Mutating a Minibinder Against a HopJ Effector

The starting design is a 63-residue minibinder built around two helices, and it has no well-defined position on its target, a HopJ type III effector protein. All structures here are modeled, and every effect on binding is a prediction, not a measurement.

Target sequence: MSNLNDFLARLHSGQHLFADTLAFIADGYDYQQSAFSNGPVENAAGQNEGSCKTLGLALLEGFSLEDTLLAFGEHYRAVLATPQGSDHGNIRALMNTGLAGVRFERQSLQRKA

Starting design: MTKEEKEMAIAILRRAIRIYKRRLARARARDRRELPPGEKTEEGRILDAIVVTLQIMLDTLNV

The predicted pose of the binder on its target:
């Protein structure tokens, strides 16, 4: 838990991997599935759980939009390389409508004691 | 990776997670019965690490 600032600093290395985000979450947080909307993208509970965890982390810890996008690691970089693509709908929606466009049915992450 | 390969990988990972979660739950129940409160065996620690690893693999595919 005390490593949140280190995690945020590492996001800007250009080499951050999405698995690094997922490992950070697994180490410091308890997860439960939730439905969530992200701009026009609707996600049922159990769908797109990588996004569920990452967006849940960002809202819980108050990330900037930039840090949230960087937390998607190589997937964000792939989206940037393909501006006309249709894959990674949650990342693309996040870029368009920001964290203000993200709504969870219930909180997906709780900090471990 | 093709869509079909991705779907197959997801199915495989979900099955493996189900199996190892069941084994982990059994190990933790035994630990609660047989060890002082809060103590955990190496077997349970290893099973937990396996479940975490498999879940990370699955979530990487489910962005």
């Amino acid at each position: 838990m005390s490593n949140l600032n280190d995690f945020l600093a590492r996001l800007h290395s250009g080499q951050h991997l999405f698995a690094d985000t997922l490992a950070f979450i697994a180490d410091g947080y308890d997860y439960q599935q939730s439905a969530f909307s992200n701009g026009p993208v609707e996600n049922a509970a159990g769908q797109n759980e990588g996004s569920c965890k990452t967006l849940g982390l960002a809202l819980l810890e108050g990330f900037s939009l930039e840090d949230t996008l960087l937390a998607f690691g190589e997937h964000y970089r792939a989206v940037l390389a393909t501006p006309q693509g249709s894959d990674h709908g949650n990342i693309r929606a996040l870029m368009n409508t920001g964290l203000a466009g993200v709504r969870f049915e219930r909180q997906s992450l709780q900090r471990k004691a | 990776m093709t869509k079909e390969e991705k779907e197959m990988a997801i199915a495989i990972l979900r099955r493996a997670i189900r199996i190892y979660k069941r084994r982990l739950a059994r190990a933790r129940a035994r630990d609660r019965r047989e060890l002082p409160p809060g103590e955990k065996t190496e077997e349970g620690r290893i099973l937990d690490a396996i479940v975490v690893t498999l879940q990370i693999m699955l979530d990487t595919l489910n962005v």

Each candidate is made from, and compared with, the best design so far, called the baseline. Mutations are always in the binder, and target residues are identified as such.

The first candidate, Q55H, is predicted to bind the target worse than the baseline. It exchanges an amide in the second helix for an imidazole ring. Neither version settles on the target, so contacts cannot explain the decline, and the starting design is kept.

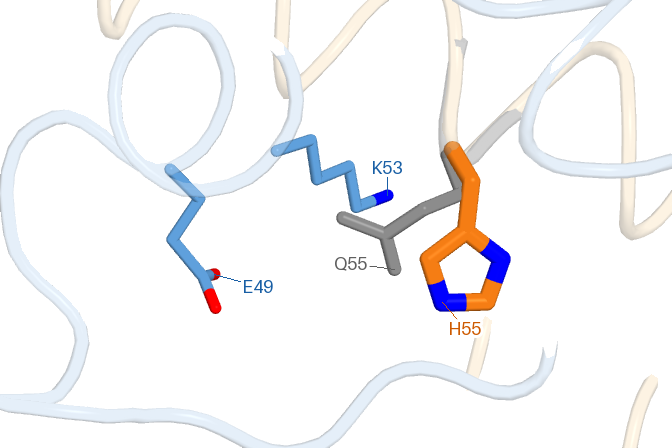
Q55H near target E49 and K53, with the old side chain gray, the new one orange and target residues blue. Here and below, any dashes link polar atoms that lie close in one sampled model; the text goes by what most predictions agree on, which may be fewer bonds.

T60W is likely to be highly beneficial for binding. With tryptophan at this second-helix position, the binder takes up a definite pose. W60 lies against target F18, E74 and H75, hydrogen-bonds to E74, and makes a hydrogen bond involving backbone with H75. An indole offers a broad nonpolar face and a hydrogen-bond donor, which plausibly suits this partly aromatic, partly polar patch. This candidate becomes the baseline.

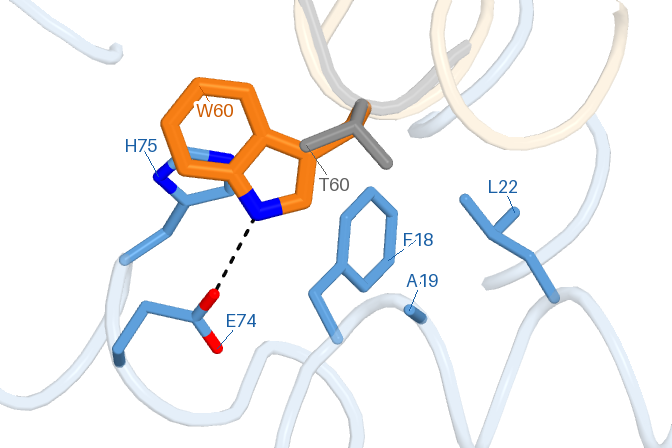
T60W with target F18, A19, L22, E74 and H75.

With I10M+T41S+Q55E+W60T in place, the binder is expected to fall far short of the baseline. The pose is no longer reliable. Binder I10 and T41 had no lasting contact and Q55 only grazed target K53, so removal of the tryptophan is the likeliest cause.

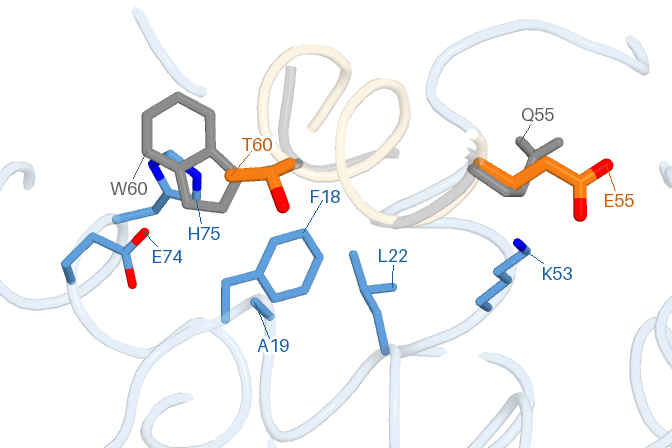
W60T and Q55E with target F18, A19, L22, K53, E74 and H75.

According to the model, A25S+P37G+R45L+W60T greatly decreases binding. The first three positions stay clear of the target. T60 still touches target F18 and keeps the backbone hydrogen bond with H75, but loses the contacts with E74 and the packing on H75. Threonine appears too small to span the patch.

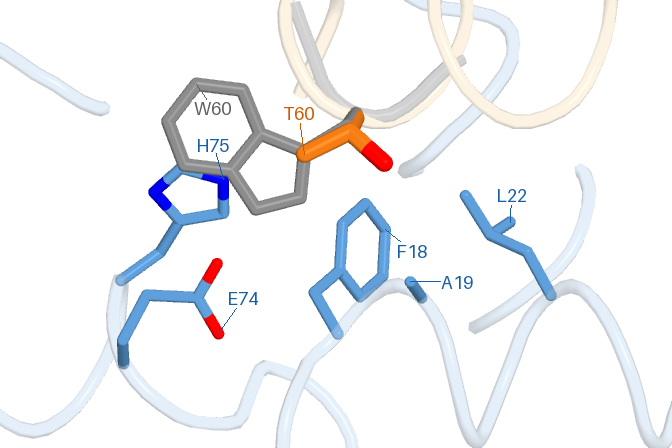
W60T with target F18, A19, L22, E74 and H75.

If L24R+T41S+D59A+W60T is introduced, binding is predicted to weaken sharply. In the baseline, D59 on the second helix rests against target L22 and K53 and forms a salt bridge with K53. Alanine cannot supply that charge, the tryptophan is gone too, and the pose becomes uncertain. The two losses cannot be separated here.

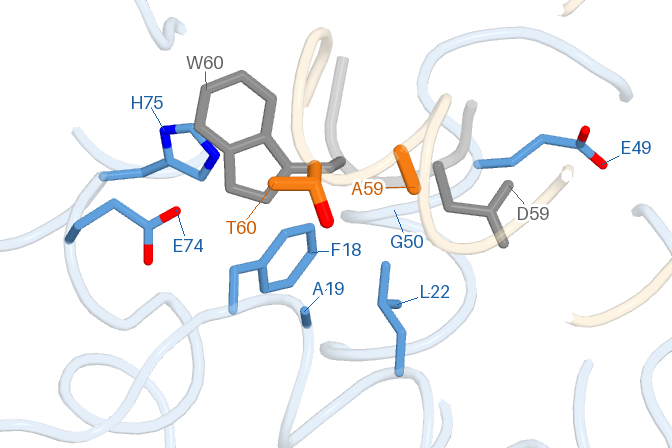
W60T and D59A with target F18, A19, L22, E49, G50, E74 and H75.

Carrying T2S+L24R+V52R+N62D, the binder is expected to attach more firmly. In the second helix, V52 only brushed target A26, whereas the long, positive R52 reaches a salt bridge with target D27. In the C-terminal tail, D62 retains the asparagine's packing on target N48 and its backbone hydrogen bonds with E49 and G50. It adds a hydrogen bond to the N48 backbone, though its charge sits near that of E49. Binder V63 leaves target I91 for G50 and S51, while positions 2 and 24 remain off the interface. No mutation can be credited alone, and all four enter the baseline.

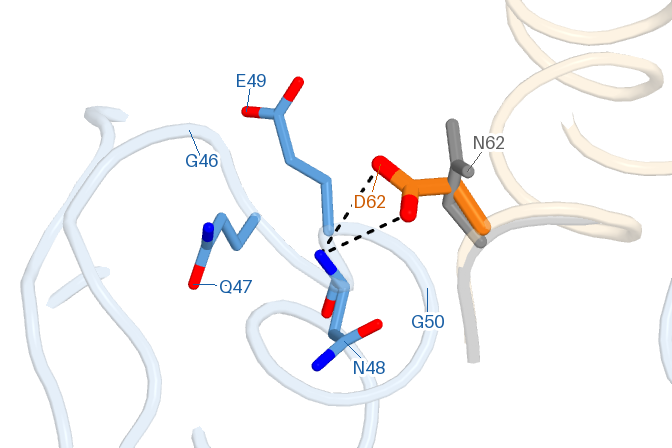
N62D with target G46, Q47, N48, E49 and G50.

The I10M+A11R+Y20F+G44E variant is predicted to bind better. None of these positions, three in the first helix and one in the second, holds a contact with the target. Elsewhere, binder D62 gains a hydrogen bond to the backbone of target E49, and V63 withdraws from target G50 and S51. The effect may be indirect, since replacing glycine often steadies a helix, but the contacts do not establish a cause. All four mutations are carried forward.

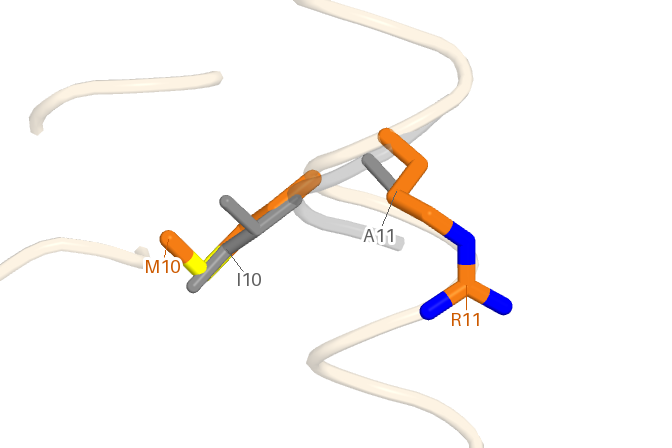
I10M and A11R, with no target residue near enough to draw.

D59V is likely to be highly detrimental to binding. Valine still rests against target L22 and K53 but cannot form the salt bridge. Binder R52 also loses target D27, and I56 loses target A19 and L22, although V63 regains I91. The aspartate seems to hold the helix in register, a benefit that outweighs its closeness to the negative target E49.

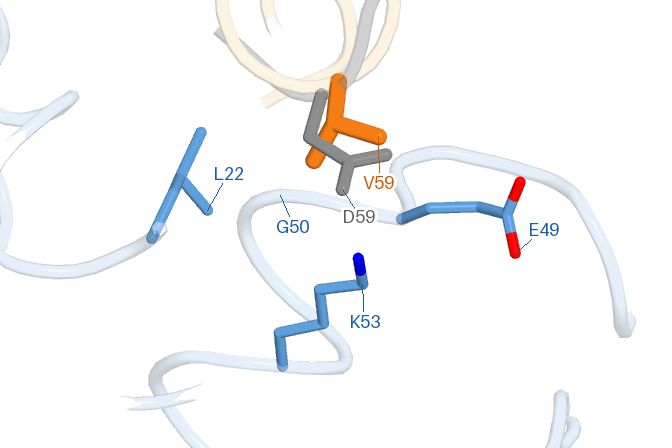
D59V with target L22, E49, G50 and K53.

With R24L+R52V+W60T+D62N in place, the binder is predicted to underperform the baseline by a wide margin. These reversions remove the salt bridge to target D27, reduce position 60 to its backbone hydrogen bond with target H75, and cost position 62 a hydrogen bond to the backbone of target E49. Relief of the like-charge pairing with E49 evidently does not compensate.

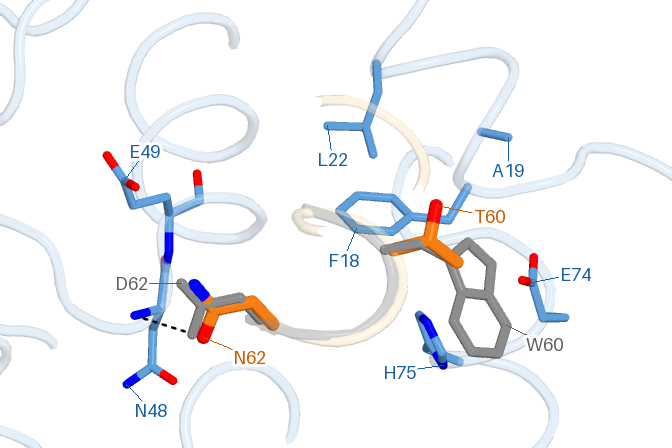
D62N and W60T with target F18, A19, L22, N48, E49, E74 and H75.

In the model, P36N+R52L+T53P+W60T strongly reduces binding. L52 merely skims target A26 and cannot pair with D27, while T60 keeps only target F18 and the backbone bond with H75. Binder positions 36 and 53 make no steady contact, but proline at 53 may also distort the second helix.

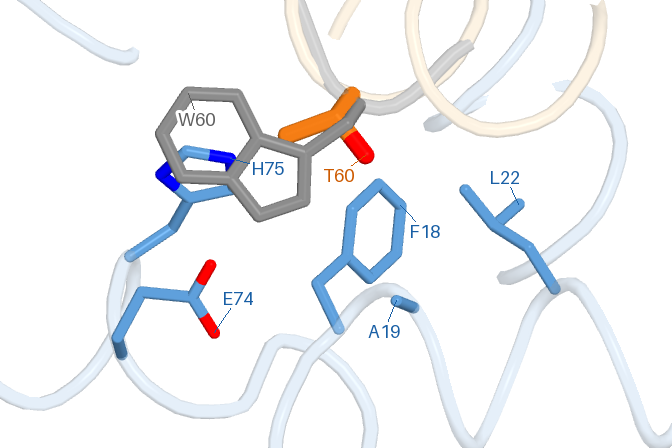
W60T with target F18, A19, L22, E74 and H75.

If I56M is introduced, binding is expected to weaken. Both side chains sit on the second helix against target A19, L22 and A23, so a change of partners is not the explanation. The stiffer, branched isoleucine may fit this nonpolar surface better than a flexible methionine.

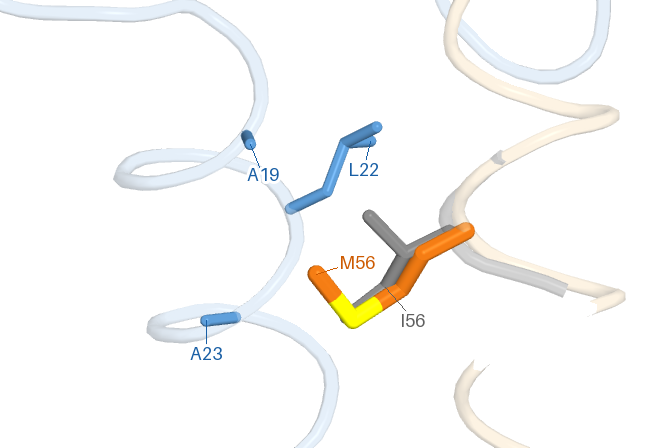
I56M with target A19, L22 and A23.

Carrying D62P, the binder is predicted to attach far less firmly. No dependable pose remains. Proline lacks both a backbone NH and a polar side chain, and it restricts the chain's shape, so it probably disrupts the tail's hydrogen bonds with target N48, E49 and G50.

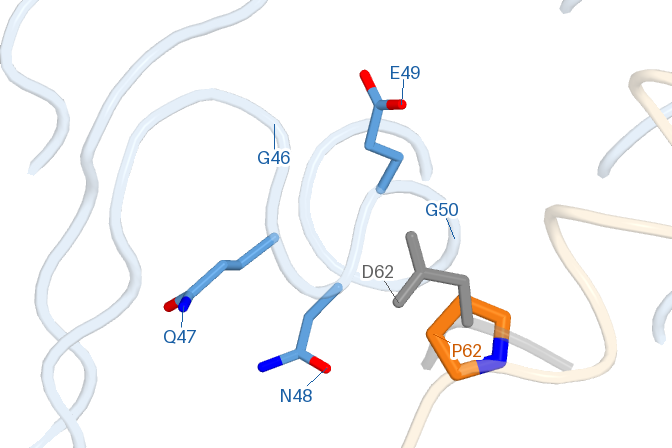
D62P, overlaid on the baseline pose, with target G46, Q47, N48, E49 and G50.

The prediction for W60K is much worse binding. Lysine could in principle pair with target E74, yet the binder no longer finds a definite position. A positive charge appears to be no substitute for a broad ring against target F18 and H75.

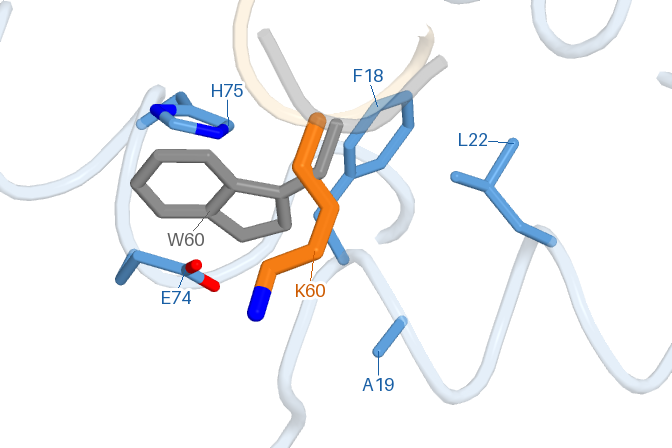
W60K with target F18, A19, L22, E74 and H75.

R52L+I56F+D59E+D62K is likely to harm binding severely. It removes the partner for target D27, enlarges the side chain over target L22, lengthens the acid facing target K53 and reverses the charge in the tail. The pose becomes unreliable, and no single mutation can be blamed.

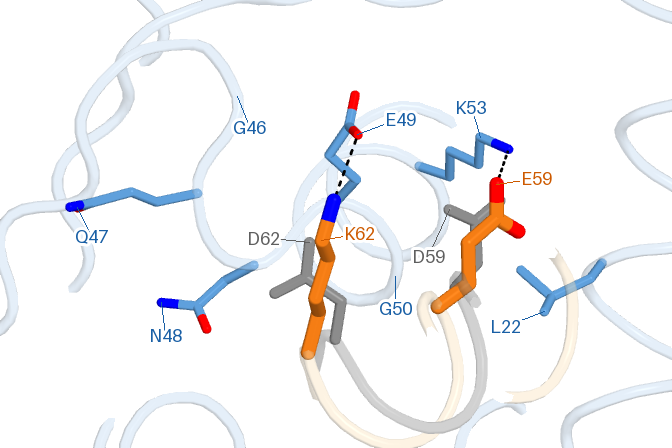
D62K and D59E with target L22, G46, Q47, N48, E49, G50 and K53.

With A27V+R52L+W60T+D62N in place, the binder is expected to trail the baseline badly. Binder position 27 stays off the interface. The salt bridge to target D27, the tryptophan's contacts with target E74 and a hydrogen bond to the backbone of target E49 all disappear, and these losses probably add up.

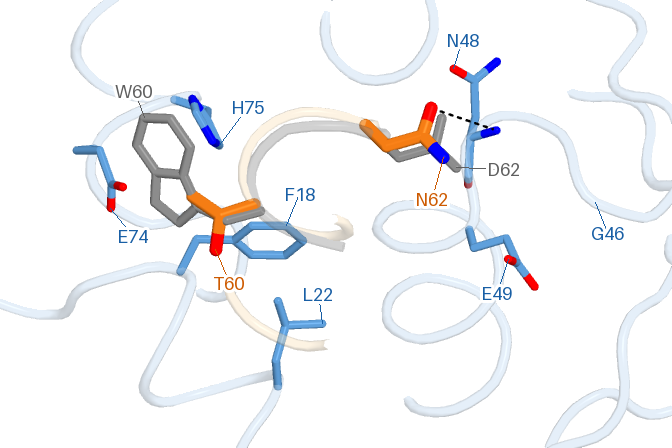
D62N and W60T with target F18, L22, G46, N48, E49, E74 and H75.

According to the model, D59Q decreases binding sharply. Glutamine is polar but uncharged and longer than aspartate, and the binder loses its defined pose. Together with D59V, this suggests that target K53 calls for a negative partner, and that neither packing nor polarity suffices.

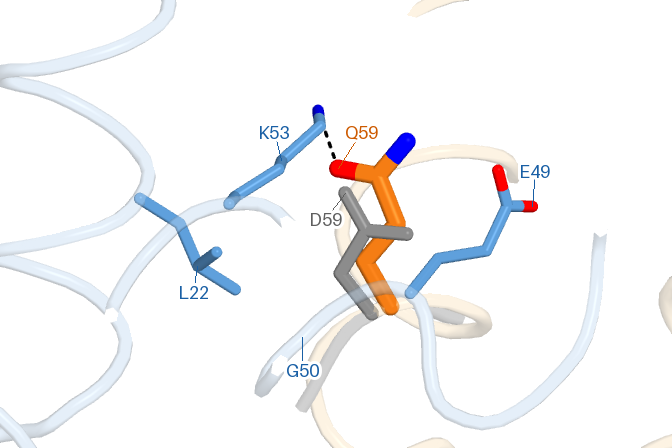
D59Q with target L22, E49, G50 and K53.

If R52H is introduced, predicted binding weakens. Histidine is shorter than arginine and mostly neutral, and it makes no lasting contact where arginine paired with target D27. This single mutation supports a real contribution from that salt bridge in the model.

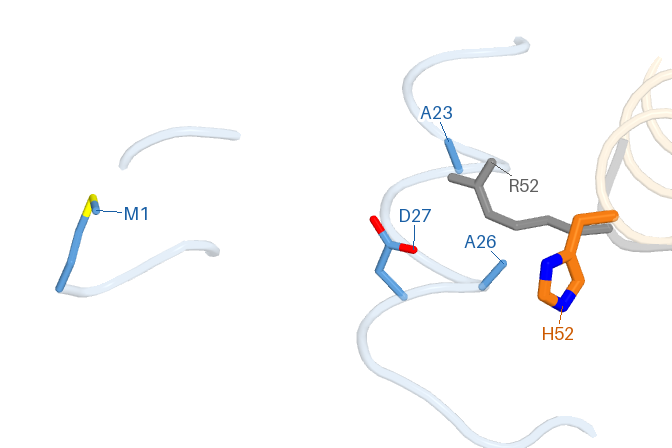
R52H with target M1, A23, A26 and D27.

Carrying I56Y+D59K+D62Y+V63H, the binder is expected to attach much less firmly. It has no settled pose. Lysine at 59 would repel target K53, and tyrosines add bulk at 56 and 62. Histidine replaces the terminal valine, which nestled against target F18, F72 and H75. Any of these could contribute.

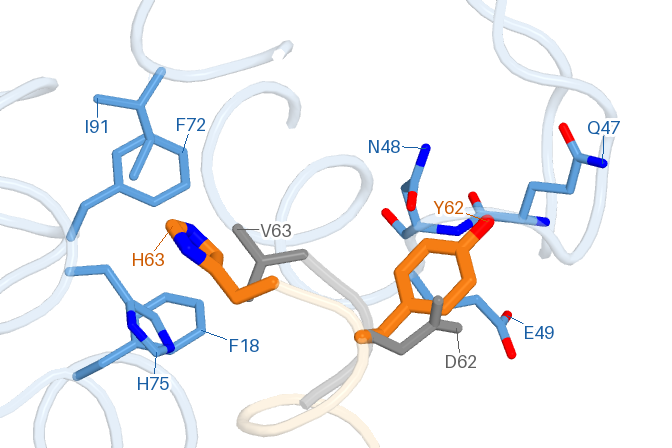
D62Y and V63H, overlaid on the baseline pose, with target F18, Q47, N48, E49, F72, H75 and I91.

The R52D+D59H+D62E+V63H variant is predicted to bind far worse. Its placement is again uncertain. Aspartate at 52 would face the like-charged target D27, and histidine at 59 withdraws the acid from target K53. Those changes are plausible causes, though the tail mutations may matter as well.

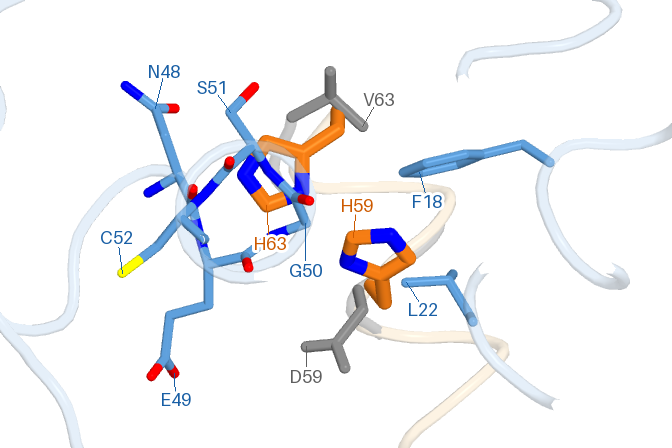
D59H and V63H, overlaid on the baseline pose, with target F18, L22, N48, E49, G50, S51 and C52.

The best design overall combines T60W, T2S+L24R+V52R+N62D and I10M+A11R+Y20F+G44E. It has a well-defined modeled interface and is predicted to bind far better than the starting design.

Final design: MSKEEKEMAMRILRRAIRIFKRRRARARARDRRELPPGEKTEEERILDAIVRTLQIMLDWLDV

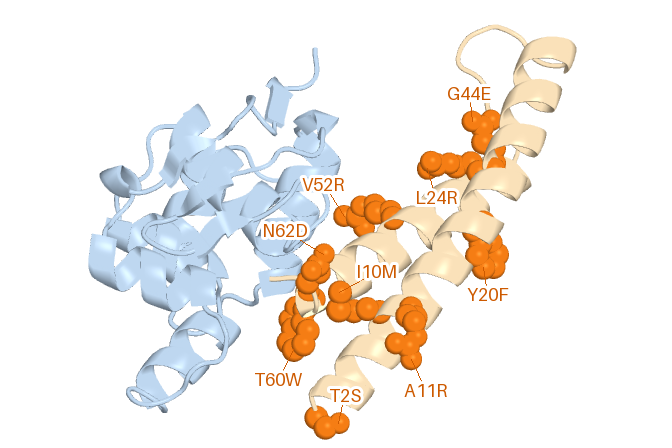
The final complex, with the target pale blue, the binder pale orange and side chains that differ from the start as orange spheres.

For this target, the predictions favor an interface carried by the binder's second helix and tail. They most clearly favor tryptophan at 60, against target F18, E74 and H75, and aspartate at 59, paired with target K53. They also favor isoleucine at 56 over target A19, L22 and A23, and arginine at 52 reaching target D27.

In the tail, position 62 hydrogen-bonds with the backbone of target N48, E49 and G50, and valine at 63 meets target F18, F72 and H75. The best design has aspartate at 62, but neither its advantage over asparagine nor the need for valine at 63 is tested in isolation. The predictions argue against threonine or lysine at 60, loss of the charge at 52 or 59, methionine at 56 and proline at 62.